Side-chain replacements in a nanobody directed at a Paenibacillus beta-galactosidase

The target is the C-terminal domain of a Paenibacillus beta-galactosidase.

Target sequence: MQSRLPAGVTAQLRTDGDSDYVFLLNFSGAVARVELDQNGYVDVESGKVVTGQVELPVNGAYILRRNANTVQK

Starting nanobody, numbered sequentially along its chain: QVQLVESGGGSAQPGGSLRLSCAVSGSISNILFMGWFRQAPGKQRELVARINSDNGGTNYADSVKGRFTISRDNGWNTVYLQSNSLKPEDSAVYYCNVFRADIEGVSLRNYWGQGTQVTVSS

The predicted pose of the binder on its target:
């Protein structure tokens, strides 16, 4: 068994077929910054577009929505 | 670093089958999904099929449901696309894709193979 994220940061993905929801959770004990790929992401809680990176406070979480059927790169 | 190598493309008759394989090497931890996209000339790259790494759930484009099956080995080193009942509209370059949360730098990244051509005669 080996960890591949910084200690205490997790990422999971769920989809409804049209949108992907990326769940980021930070139990690391410190502020964590997660770089996003070039897909368009919306923070589900605030409704705001997010790009570049998101900053997770200690014990914080984001649910980021993106289009499931179109992937830039 | 993730490297993807597709194989199994080629020519088929309508109604035929092809099995595409994608060998995944490098840093394979924290993969969120693995899958296949395709791109026909003059069109955007579109999802064909993918499999969620943590629960094994699958998602298919409507145009391939019931005909294509995605699967993977236990180690996530290889993902497969069994493509049955092929139609001329399935002709495209098929790309293997991995979406991963990279440990170094804590980033969400897409990785793509070089593509393998599938051609179904009309």
């Amino acid at each position: 068994m080996q960890s591949r994220l910084p200690a205490g940061v997790t990422a999971q993905l769920r989809t409804d077929g049209d949108s992907d929801y990326v769940f980021l959770l930070n139990f690391s004990g410190a502020v964590a910054r997660v770089e996003l790929d070039q897909n368009g992401y919306v923070d589900v809680e605030s409704g705001k577009v997010v790009t570049g990176q998101v900053e997770l406070p200690v014990n914080g979480a984001y649910i980021l929505r993106r289009n499931a059927n179109t992937v830039q790169k | 670093q993730v490297q993807l190598v597709e194989s199994g493309g080629g020519s088929a008759q309508p109604g035929g089958s092809l099995r595409l394989s994608c060998a995944v090497s490098g840093s394979i931890s924290n993969i969120l999904f693995m899958g296949w996209f395709r791109q026909a000339p003059g069109k955007q790259r579109e999802l064909v099929a993918r499999i969620n790494s943590d629960n094994g759930g699958t998602n298919y484009a409507d145009s391939v449901k019931g005909r294509f099956t995605i699967s993977r080995d236990n180690g996530w080193n290889t993902v497969y696309l069994q493509s049955n009942s092929l139609k001329p509209e399935d002709s495209a370059v098929y790309y293997c894709n991995v979406f991963r949360a990279d440990i170094e730098g804590v980033s969400l990244r897409n990785y793509w193979g070089q593509g393998t051509q599938v051609t179904v005669s009309s």

All structures and all gains or losses in binding are computed predictions, untested by experiment.

1. Arg50His, in CDR2, is predicted to weaken binding relative to the starting design, which is the current lead. Arg50 forms a salt bridge with target Asp20 and a hydrogen bond to Thr15, despite lying near the target's positive Arg66. The variant cannot be placed reliably, but a shorter, mostly neutral histidine probably cannot maintain the ion pair.

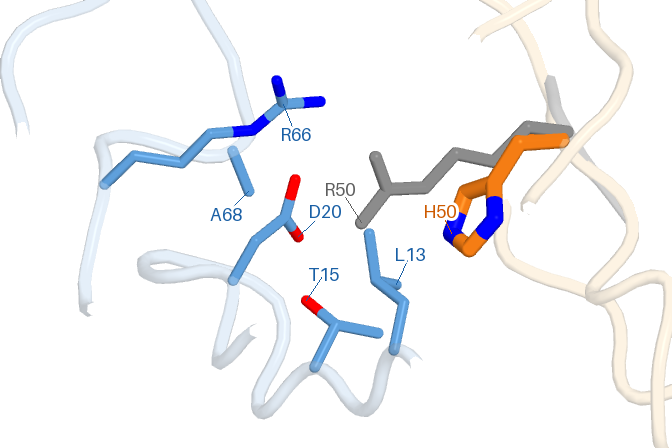
Arg50His overlaid on the lead's pose near target Thr15, Asp20 and Arg66, with the old side chain gray, the new one orange and target residues blue. Throughout, dashed lines are the polar contacts of just the one model drawn; the discussion ignores those that don't recur across predictions.

2. With Leu32Pro in CDR1 and Leu108Pro in CDR3, predicted binding is weaker. Leu32 rests against target Ala11 and Gln12, while the backbone of Leu108 hydrogen-bonds to that of target Glu35 and Asp37. Proline lacks an amide hydrogen and could disrupt this pairing, although the pose is uncertain and either replacement may be responsible.

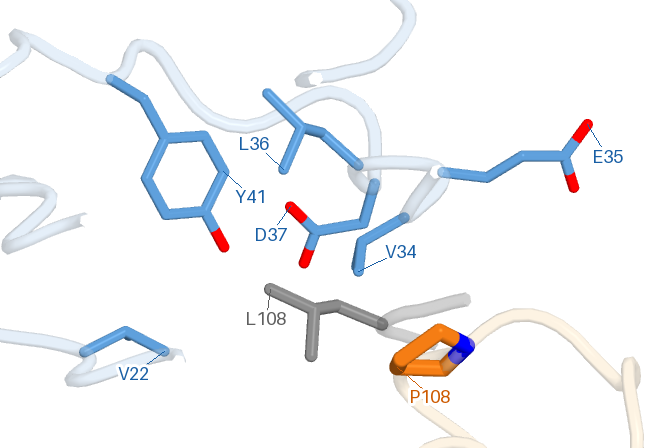
Leu108Pro on the lead's pose, beside target Glu35, Leu36 and Asp37.

3. The design combining Asp54Tyr in CDR2 with Ser107Pro in CDR3 is predicted to bind worse, and no dependable arrangement emerges. Tyrosine removes the charge that pairs Asp54 with target Arg14. Ser107 lies against target Glu35, between two binder residues that make backbone hydrogen bonds, so proline may also distort that stretch.

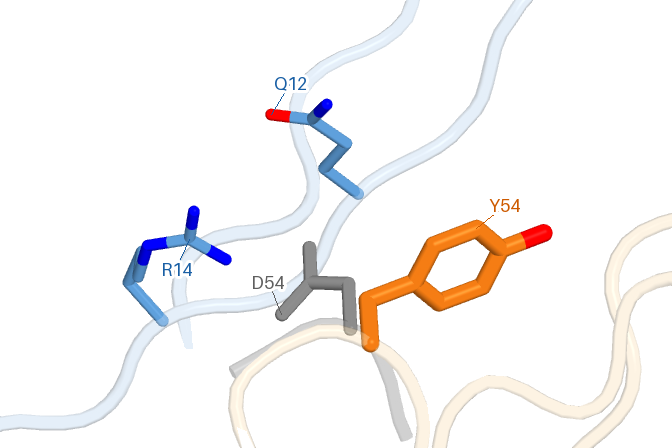
Asp54Tyr on the lead's pose, near target Gln12 and Arg14.

4. Phe33Val, in CDR1, is predicted to strengthen binding, and this design becomes the current lead. Phenylalanine packs against target Leu13, which valine only grazes. Elsewhere, the binder's Phe99 gains contact with target Val22, and Arg50 loses its hydrogen bond to Thr15. The smaller side chain may let the neighbouring hydrophobic surfaces settle together more closely.

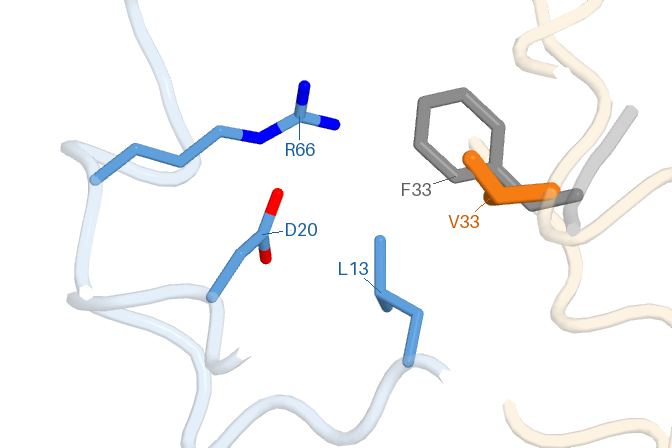
Phe33Val with target Leu13, Asp20 and Arg66.

5. Ile31Asn, also in CDR1, leaves predicted binding essentially unchanged and is not retained. Isoleucine has no consistent target contact, whereas asparagine meets target Gln12 and hydrogen-bonds to the Leu13 backbone. The binder's Val33 and Leu47 also gain contacts. However, Asn52 loses its own bond to Leu13, Leu108 its backbone bond to target Asp37, and Leu32 its contact with Ala11, so gains and losses appear to cancel.

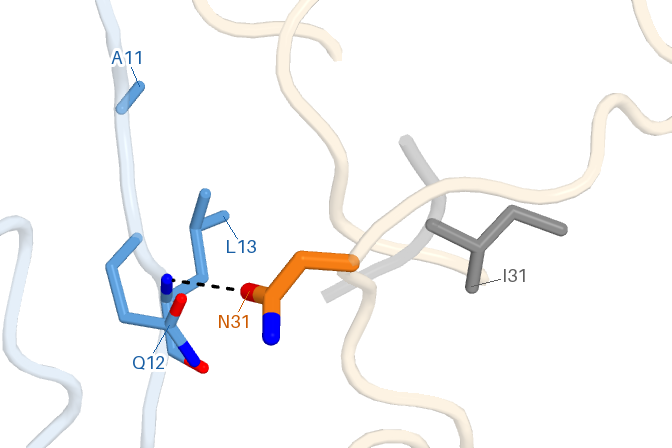
Ile31Asn near target Ala11, Gln12 and Leu13, with the earlier binder laid onto the new pose.

6. Predicted binding is greatly reduced by Arg50Trp. The arginine still pairs with target Asp20 in the current lead, and the variant's position is unresolved. Since both histidine and tryptophan fare badly here, the site seems to need a long, positive side chain, which neither ring supplies.

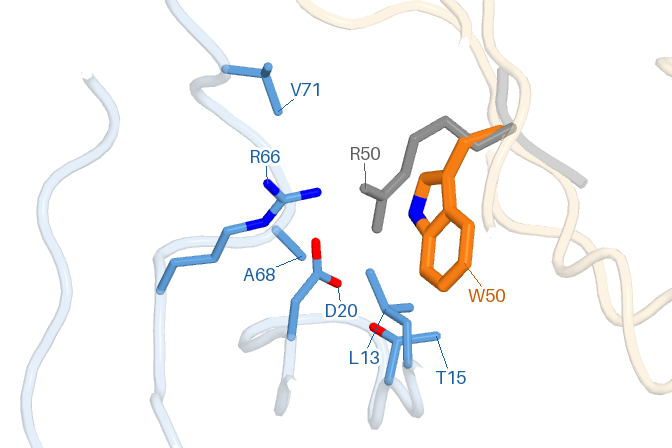
Arg50Trp on the lead's pose, among target Thr15, Asp20 and Arg66.

7. Leu32Thr is predicted to diminish binding sharply. In the current lead, Leu32 covers target Ala11 and Leu13, both nonpolar. No trustworthy model of the new complex is obtained, but the shorter, more polar threonine would plausibly cover this patch poorly.

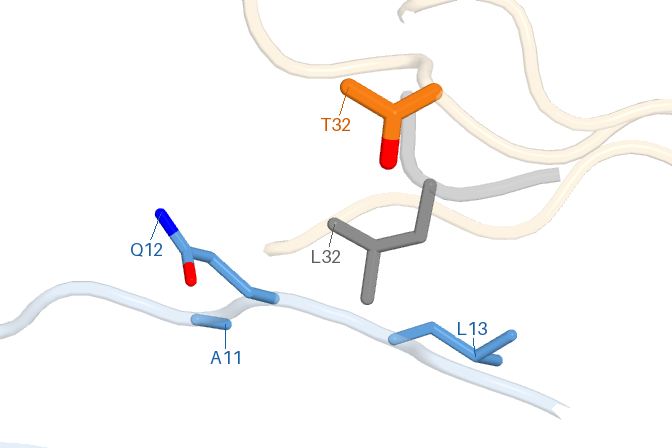
Leu32Thr on the lead's pose, facing target Ala11, Gln12 and Leu13.

8. Asn30Arg in CDR1 and Asn52Asp in CDR2 together give weaker predicted binding. Position 30 remains peripheral, brushing target Ser3 before and Pro6 and Val9 afterwards. Asn52 hydrogen-bonds to the backbone of target Leu13, whereas aspartate only skims Leu13 and Thr15. Its inability to donate a side-chain hydrogen bond is a plausible cause, though the two effects are not separated.

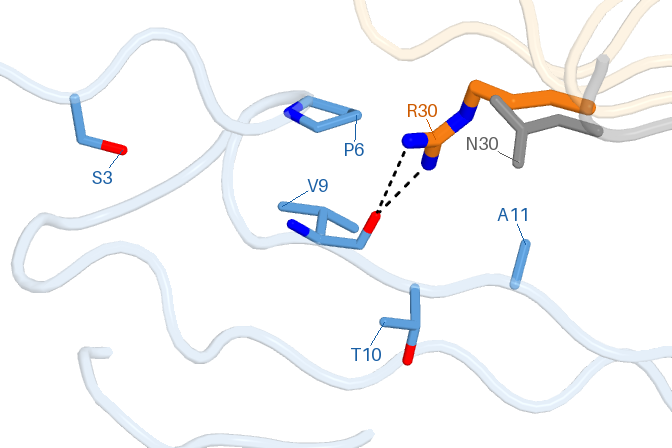
Asn30Arg near target Ser3, Pro6 and Val9.

9. With Ala101Phe and Asn110Asp, both in CDR3, predicted binding is much stronger, and this design becomes the current lead. Alanine scarcely reaches target Ala11, while phenylalanine lies across Val9 and Ala11. Asn110 hydrogen-bonds to target Asp37; aspartate makes a backbone hydrogen bond there and adds a salt bridge to Arg66, a hydrogen bond to Asn39 and contact with Val71. The binder's Arg45, Asn59 and Leu108 also pick up target Lys73, Gly17 and Val22, respectively. The extra burial and the ion pair together seem to outweigh placing a negative charge near Asp37.

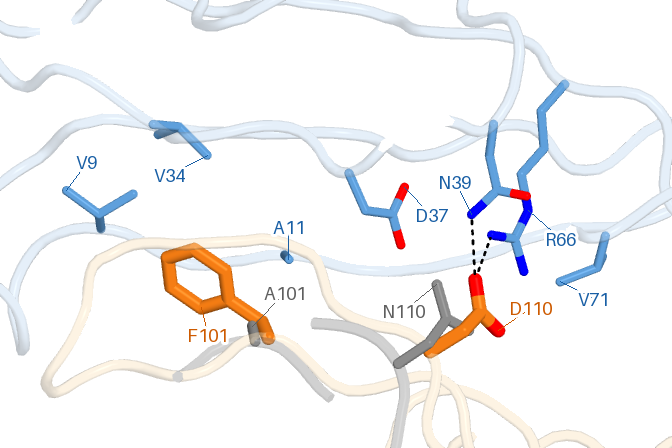
Asn110Asp and Ala101Phe with target Val9, Ala11, Asp37, Asn39, Arg66 and Val71.

10. Asn52Arg in CDR2 and Val106Tyr in CDR3 are jointly predicted to boost binding, and both pass into a new current lead. Arginine, a donor like asparagine, preserves the hydrogen bond to the target's Leu13 backbone. Tyrosine keeps valine's contact with target Val34 and its backbone bond to Glu35, and extends to Val9 and Ala32. This wider coverage may compensate for losing the contact of binder Leu32 with Leu13 and the bond from framework Trp112 to the target's Gln72 backbone.

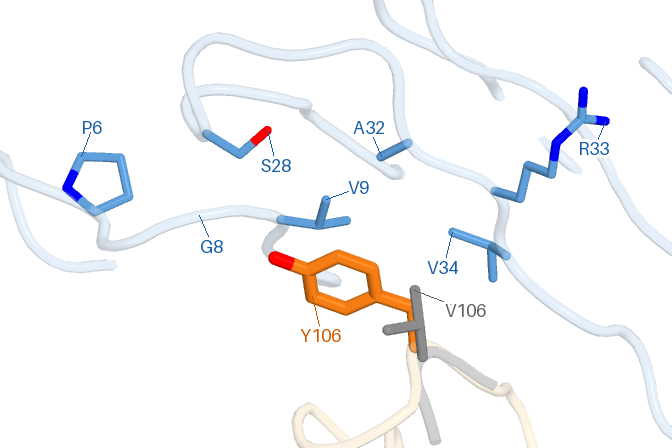
Val106Tyr beside target Val9, Ala32 and Val34.

11. After Phe99Arg, in CDR3, the nanobody is predicted to bind far worse. Phe99 sits against target Leu13, Val22 and Arg66. Arginine would bring a positive charge into a largely hydrophobic site that already borders one, which may explain why the variant finds no convincing placement.

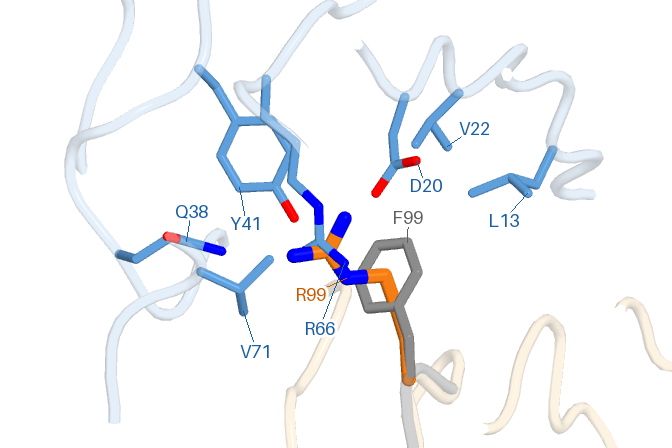
Phe99Arg on the lead's pose, among target Leu13, Val22 and Arg66.

12. Gly105Met and Asp110Met, both in CDR3, are predicted to weaken binding severely, and the model leaves the binder's location in doubt. Gly105 makes only glancing contact with target Arg33, whereas Asp110 engages Asp37, Arg66 and Val71. Methionine cannot form the salt bridge to Arg66, a likely cost, although replacing a flexible glycine could also matter.

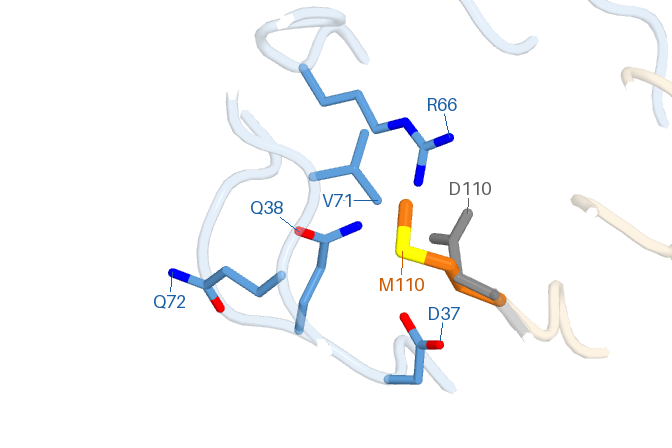
Asp110Met on the lead's pose, near target Asp37, Arg66 and Val71.

13. Predicted binding is much weaker with the adjacent CDR3 replacements Leu108Phe and Arg109Phe. Leu108 nestles among target Val22, Leu24, Leu36 and Tyr41. Phenylalanine exchanges Tyr41 for Val34 and Asp37, keeping the backbone bond to Glu35 but losing the one to Asp37. Arg109 lies against Asp37, which Phe109 hardly contacts. Binder Asp110 trades its backbone bond to Asp37 for a hydrogen bond to Asn39, and Phe101 and Ser107 each shed a contact. The two rings appear to pry this part of CDR3 out of position.

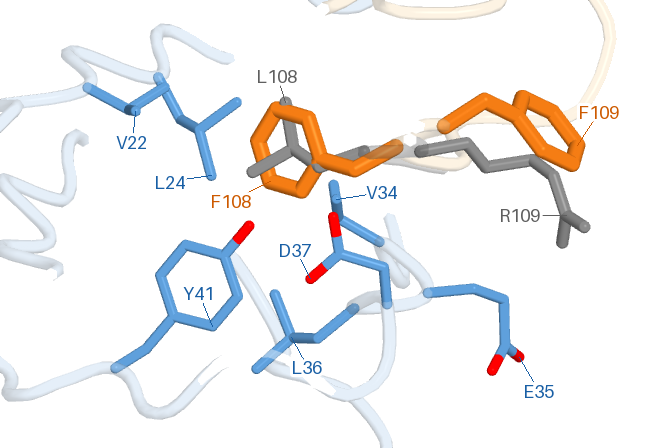
Leu108Phe and Arg109Phe with target Val22, Leu24, Leu36, Asp37 and Tyr41.

14. With Val33Thr in CDR1 and Gly105Arg in CDR3, predicted binding is about the same, and the current lead stands. Threonine, similar in shape to valine, still meets target Leu13, while Arg105 finds no lasting partner. Framework Leu47 gains a backbone bond to target Asn69, as the binder's Phe101, Ser107 and Asp110 each lose a packing contact. Position 33 seems to tolerate a small polar group.

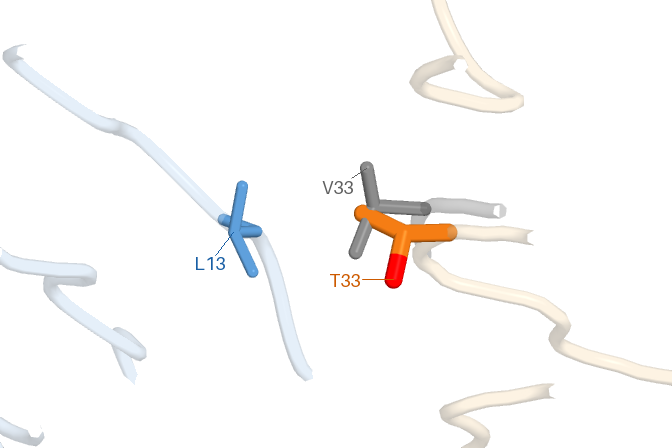
Val33Thr beside target Leu13.

15. Tyr106Ile with Ser107Tyr, in CDR3, is predicted to diminish binding. Isoleucine retains target Val34 and the backbone bond to Glu35 but falls short of Val9 and Ala32. Tyr107 simply rests on Glu35, as serine does. Reduced coverage at position 106 is a reasonable explanation, even though binder Leu32 regains target Leu13.

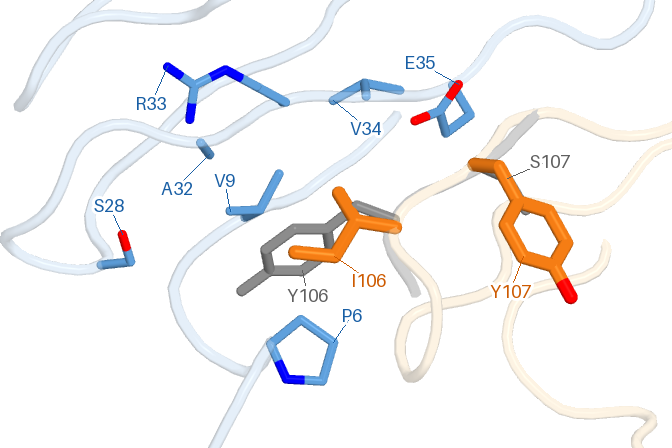
Tyr106Ile and Ser107Tyr with target Val9, Ala32, Val34 and Glu35.

16. For Phe99Leu with Leu108Asn, both in CDR3, predicted binding is drastically reduced, and no well-defined complex results. The original residues both contact target Val22, with Phe99 also covering Leu13 and Arg66, and Leu108 covering Leu24, Leu36 and Tyr41. Shrinking one and making the other polar probably undermines this shared hydrophobic cluster.

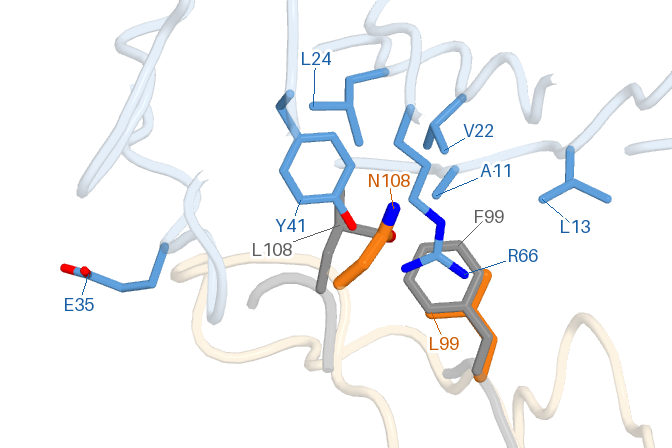
Leu108Asn and Phe99Leu on the lead's pose, near target Leu13, Val22, Leu24 and Tyr41.

17. Tyr106Phe alone is predicted to weaken binding. The ring keeps target Val9 and Ala32, and the backbone bond to Glu35 persists, but contact with Val34 disappears, while binder Leu32 again reaches target Leu13. Tyrosine may seat the ring better across this patch. Its hydroxyl makes no identified hydrogen bond, so the contacts only partly explain the preference.

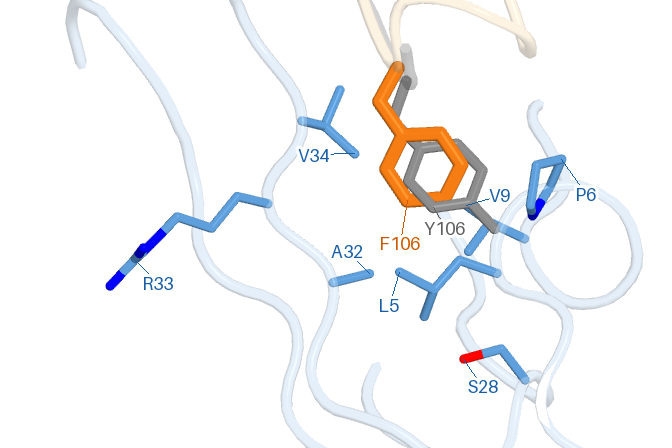
Tyr106Phe near target Val9, Ala32 and Val34.

Design 10 is the best overall and is predicted to bind far better than the starting nanobody, with a confidently modelled interface. It carries Phe33Val, Asn52Arg, Ala101Phe, Val106Tyr and Asn110Asp.

Final sequence: QVQLVESGGGSAQPGGSLRLSCAVSGSISNILVMGWFRQAPGKQRELVARIRSDNGGTNYADSVKGRFTISRDNGWNTVYLQSNSLKPEDSAVYYCNVFRFDIEGYSLRDYWGQGTQVTVSS

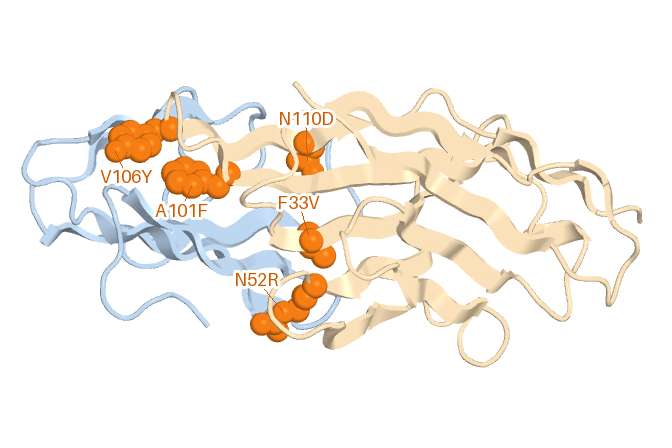
The final complex, with the target pale blue, the binder pale orange and side chains that differ from the start shown as orange spheres.

The predictions favor a binder whose CDR3 pairs its backbone, at positions 106 and 108, with target Glu35 and Asp37, and lays hydrophobic side chains over the neighbouring strands. Phe99 and Leu108 suit the patch around target Val22, while Phe101 and Tyr106 cover Val9 and Val34, with tyrosine preferred to phenylalanine at 106. In CDR1, they favor leucine at 32 and a small, branched residue at 33, against target Ala11 and Leu13. The preferred polar anchors are Arg50 opposite target Asp20, Asp110 opposite Arg66, and a donor at 52 for the Leu13 backbone.

The models argue against rings at binder position 50, threonine at 32 and arginine at 99. On the less direct evidence of paired replacements, they also disfavor proline in the backbone-paired stretch, aspartate at 52, loss of the acid at 110, and bulky or polar substitutes for Leu108.